The target is a DUF4279 domain-containing protein from Aminobacter.

Target sequence: MRGISDTYVGHIHSRVSLTVRGDFDPKEITSLLGCEPKVAWKKGENVRISEKLTPTKSKTGHWHISVEAAEDIEHAIVALFDKLLPDVDWLALADRCTVQVSCGLWLSGYNQGFNLGKETLKLLSQRRISIDFDIYHDELLA

Starting nanobody, numbered sequentially: EVQLVESGGGLVQAGGSLRLSCVASGITISRLPMAWYRQPPGNERDWVATINGDRTNYADSVKGRFTVSRDNAKNTLYLQMNSLEPEDTATYYCWDFFRRIWGQGTLVTVSS

Nothing here has been tested experimentally: all structures and effects on binding are computed predictions.

## Round 1

Problem: Following T50Y/F98S, how does the binder compare with the starting design, the initial reference?

Solution: It is predicted to bind worse, with no reliable pose. In the reference, T50 in CDR2 rests against target S31, and F98 in CDR3 covers target L32, A92 and L93. Tyrosine may crowd the first site and serine may leave the second bare, but their effects cannot be separated.

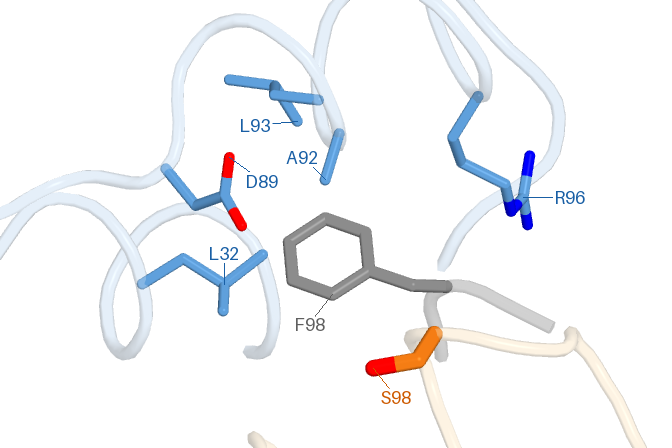
F98S overlaid on the reference pose near target L32, A92 and L93, with the old side chain gray, the new one orange and target residues blue. Here and below, any dashes link polar atoms that lie close in one sampled model; the text follows the consensus of the predictions, so the two can differ.

## Round 2

Problem: Is R100K, in CDR3, a stronger binder, a weaker binder or no change?

Solution: A stronger binder, by prediction, and it becomes the reference. Arginine hydrogen-bonds to the backbone of target R96. Lysine loses that bond but still lies against R96, positive charge near positive charge. The contacts do not explain the gain.

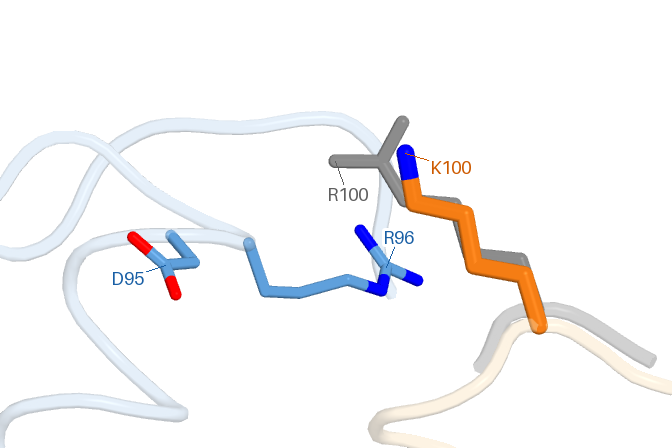
R100K beside target D95 and R96.

## Round 3

Problem: Would you expect K100H to help this binder engage the target?

Solution: No, it should greatly hinder engagement. The binder's K100 lies along target R96, whereas histidine yields no dependable pose. A short, mostly neutral ring may be a poor substitute for a long, flexible, charged chain.

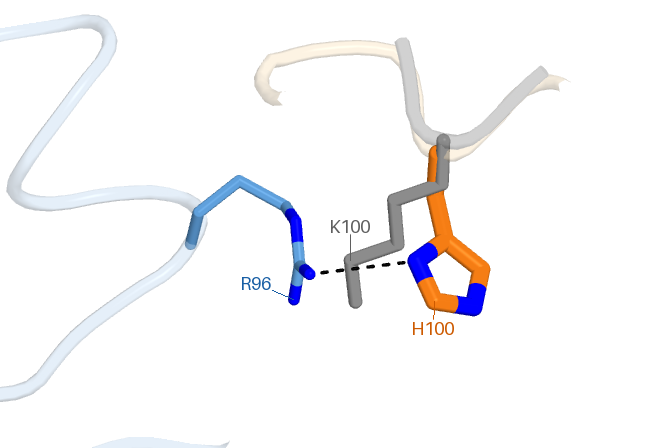
K100H beside target R96.

## Round 4

Problem: Could N57L/F97W give the binder a tighter hold?

Solution: No, the predicted hold is far looser, and the pose is uncertain. In the reference, N57 in CDR2 hydrogen-bonds to target S31. F97 in CDR3 nestles among target F24, E28, L32 and R96, and its backbone bonds to R96. Leucine cannot make asparagine's bond and tryptophan may be too large, but neither is tested alone.

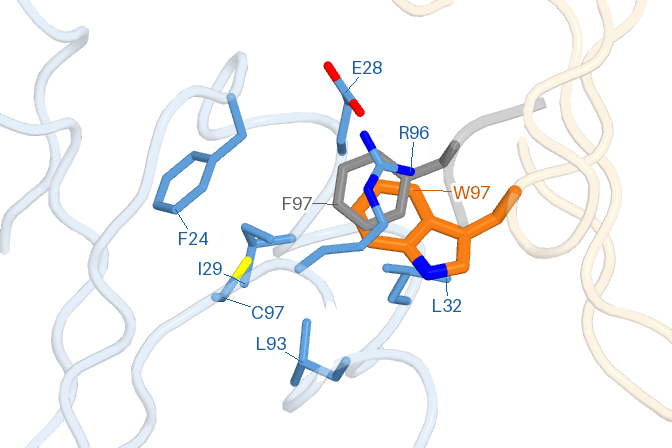
F97W among target F24, E28, L32 and R96.

## Round 5

Problem: How does the binder compare with the reference after W95K, in CDR3?

Solution: It is predicted to bind far worse, with no trustworthy pose. The binder's W95 donates a hydrogen bond to target E28. Lysine could in principle pair with that acid, so the rigid ring's shape probably matters too.

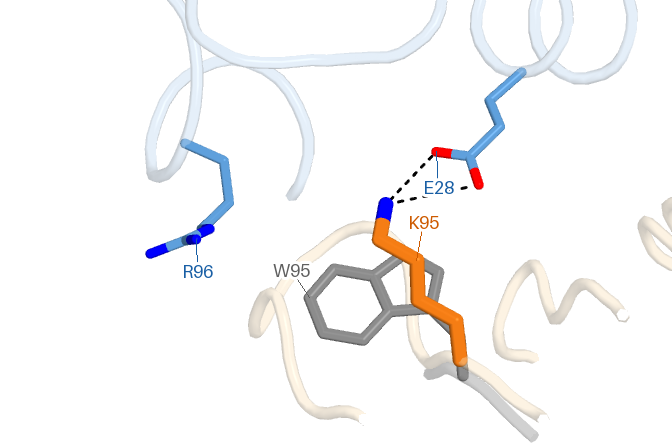
W95K near target E28 and R96.

## Round 6

Problem: Sort P33L, in CDR1: stronger binder, weaker binder or no change?

Solution: Stronger in the prediction, so the mutation is kept. Proline and leucine both touch target L32, while the binder's F97 now gives up its contact there. Leucine's longer reach may cover this hydrophobic helix residue better.

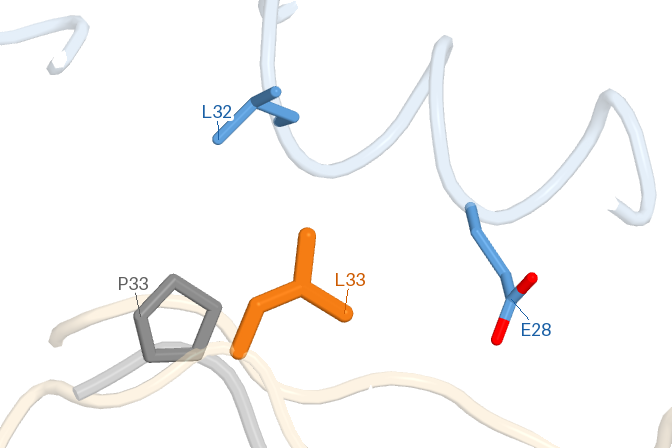
P33L near target E28 and L32.

## Round 7

Problem: Should F98L help the binder engage the target?

Solution: No, it is expected to hinder engagement severely. Leucine touches target L32, A92 and L93 just as phenylalanine does, and binder L33 even gains a contact with target S31. The contacts alone do not explain the drop; a broad aromatic face may cover the patch more fully.

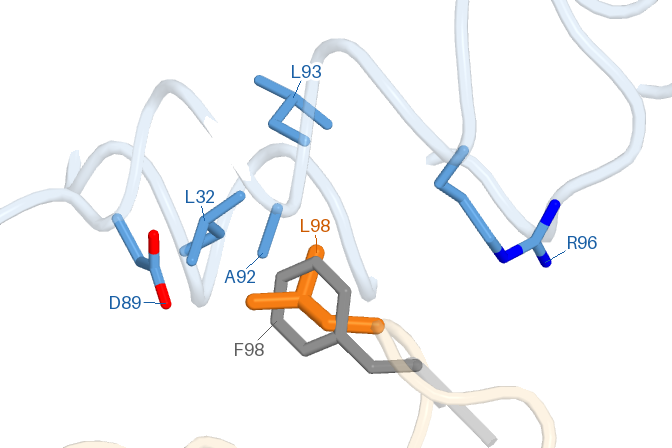
F98L near target L32, A92 and L93.

## Round 8

Problem: Could F97Y tighten the binder's hold?

Solution: No, the modelled hold is much looser, with no convincing pose. The reference's F97 sits among target F24, E28, I29 and R96. Tyrosine adds only a hydroxyl, which suggests that this partly hydrophobic pocket lacks room or a bonding partner for it.

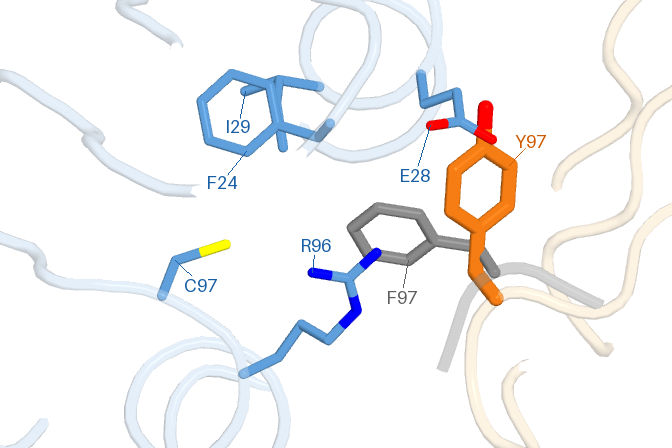
F97Y overlaid on the reference pose among target F24, E28, I29 and R96.

## Round 9

Problem: With T50I/F97S, how does binding compare with the reference?

Solution: Predicted binding is far worse, and no pose is reliable. Isoleucine removes the binder's hydroxyl beside target S31, while serine removes the ring lying against target F24 and I29. An emptied pocket is a plausible cause, though either mutation could contribute.

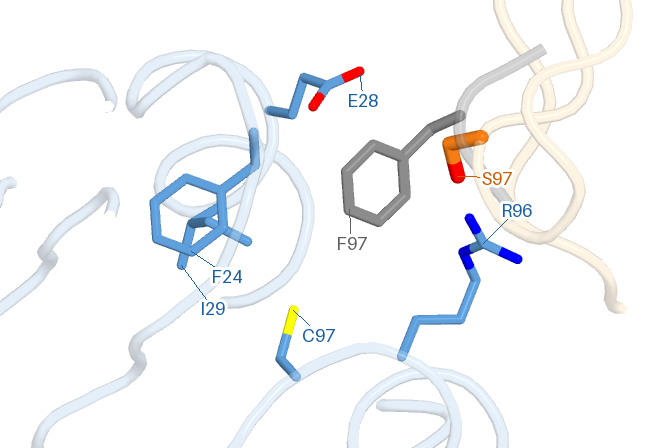
F97S among target F24, E28, I29 and R96.

## Round 10

Problem: Where does R55F, in CDR2, belong: stronger, weaker or unchanged?

Solution: It is a weaker binder in the model. Arginine reaches L85 in a target loop. Phenylalanine settles against target S31 instead, and binder N57 loses its hydrogen bond to that serine. The ring may be disturbing a polar contact.

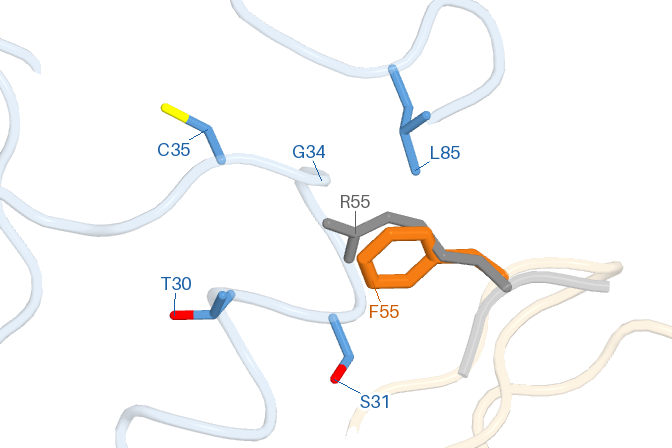
R55F near target T30, S31 and L85.

## Round 11

Problem: Would you expect A35S/N57L to help engagement?

Solution: Yes, it should help, and both mutations enter the reference. In CDR1, alanine only grazes target E28, whereas serine hydrogen-bonds to it. Leucine at binder position 57 trades the bond to target S31 for packing against target K27 and T30. The binder's W47 also gains contact with target E28, and its K100 forms a salt bridge with target D23. Neither mutation can take sole credit, but L57 is evidently tolerated here, which casts suspicion on F97W in round 4.

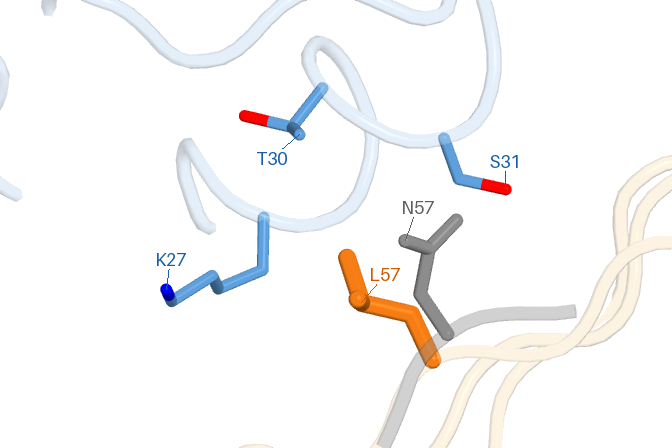
N57L near target K27, T30 and S31.

## Round 12

Problem: On this updated reference, could F97Y give a tighter hold?

Solution: No, the predicted hold is again far looser, without a credible pose. The reference's F97 still lies among target F24, E28, I29 and R96, and the changes nearby apparently make the hydroxyl no easier to accommodate.

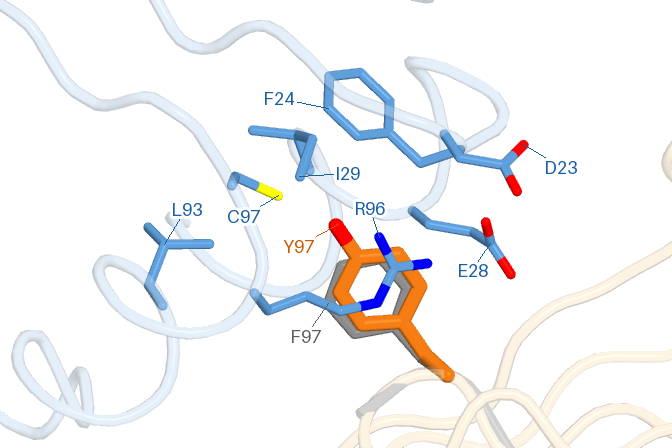
F97Y overlaid on the reference pose, with target F24, E28, I29 and R96.

## Round 13

Problem: Following S35H, how does the binder compare with the reference?

Solution: It is predicted to bind much worse. Histidine touches target E28 but loses serine's hydrogen bond. Binder W47 loses contact with target D25 and E28, and binder L57 with target K27. The larger ring probably pushes the surfaces apart, and a new salt bridge from binder R55 to target D87 does not compensate.

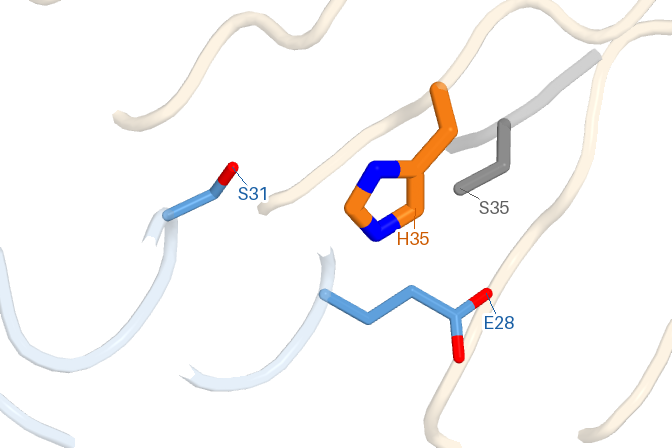
S35H near target E28 and S31.

## Round 14

Problem: Does K100F count as stronger, weaker or unchanged?

Solution: Far weaker, by prediction. Phenylalanine keeps the contact with target R96 but loses lysine's packing and salt bridge with target D23. Together with the histidine result, this suggests a preference for a long, positive side chain, despite the like charge on R96.

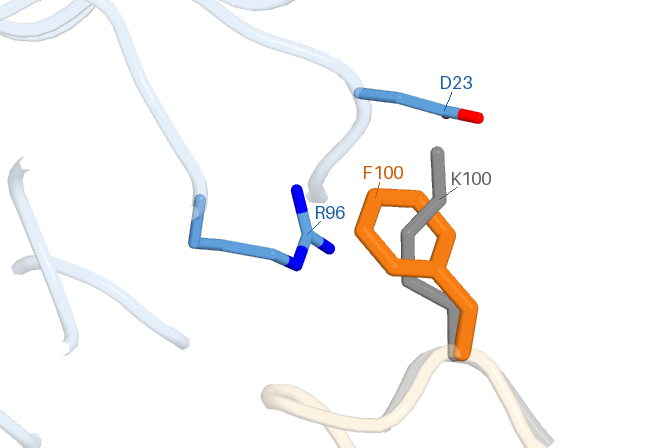
K100F near target D23 and R96.

## Round 15

Problem: Is F98D likely to help the binder engage the target?

Solution: No, it should hinder engagement badly, and no dependable pose emerges. The reference's F98 now lies against target L32, A92 and R96. Aspartate might attract that arginine, but putting a small, charged group on a hydrophobic patch probably costs more.

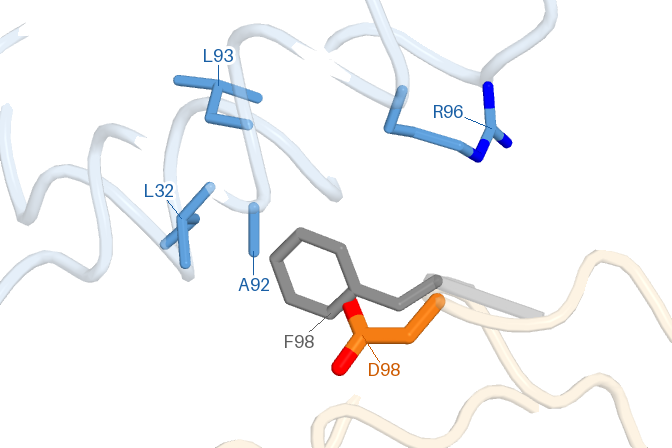
F98D overlaid on the reference pose near target L32, A92, L93 and R96.

## What the target wants

The best design comes from round 11 and carries P33L/A35S/N57L/R100K. It is predicted to bind far better than the start, with a confidently modelled interface.

Final sequence: EVQLVESGGGLVQAGGSLRLSCVASGITISRLLMSWYRQPPGNERDWVATINGDRTLYADSVKGRFTVSRDNAKNTLYLQMNSLEPEDTATYYCWDFFRKIWGQGTLVTVSS

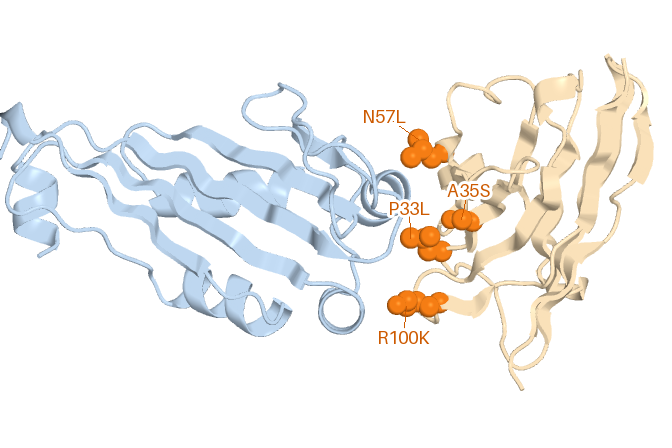
The final complex, with the target pale blue, the binder pale orange and the mutated side chains as orange spheres.

The predictions favor a binder that grips the target's K27–L32 helix and the neighboring helical stretch around A92–R96. Target E28 takes hydrogen bonds from a small S35, framework Y37 and W95. Phenylalanine is preferred at binder position 97, against target F24 and I29, and at 98, against target L32 and A92.

Around this core, the favored design puts leucine at 33 on target L32, and leucine at 57 alongside framework W47 on target K27. The binder's polar T50 and N52 meet target S31, its R55 reaches target L85, and its K100 pairs with target D23.

The predictions argue against tyrosine at 97, smaller side chains at 98, lysine at 95, and rings at 35, 55 or 100. Tryptophan or serine at 97 and larger residues at 50 are also suspect, though they appear only in paired mutations.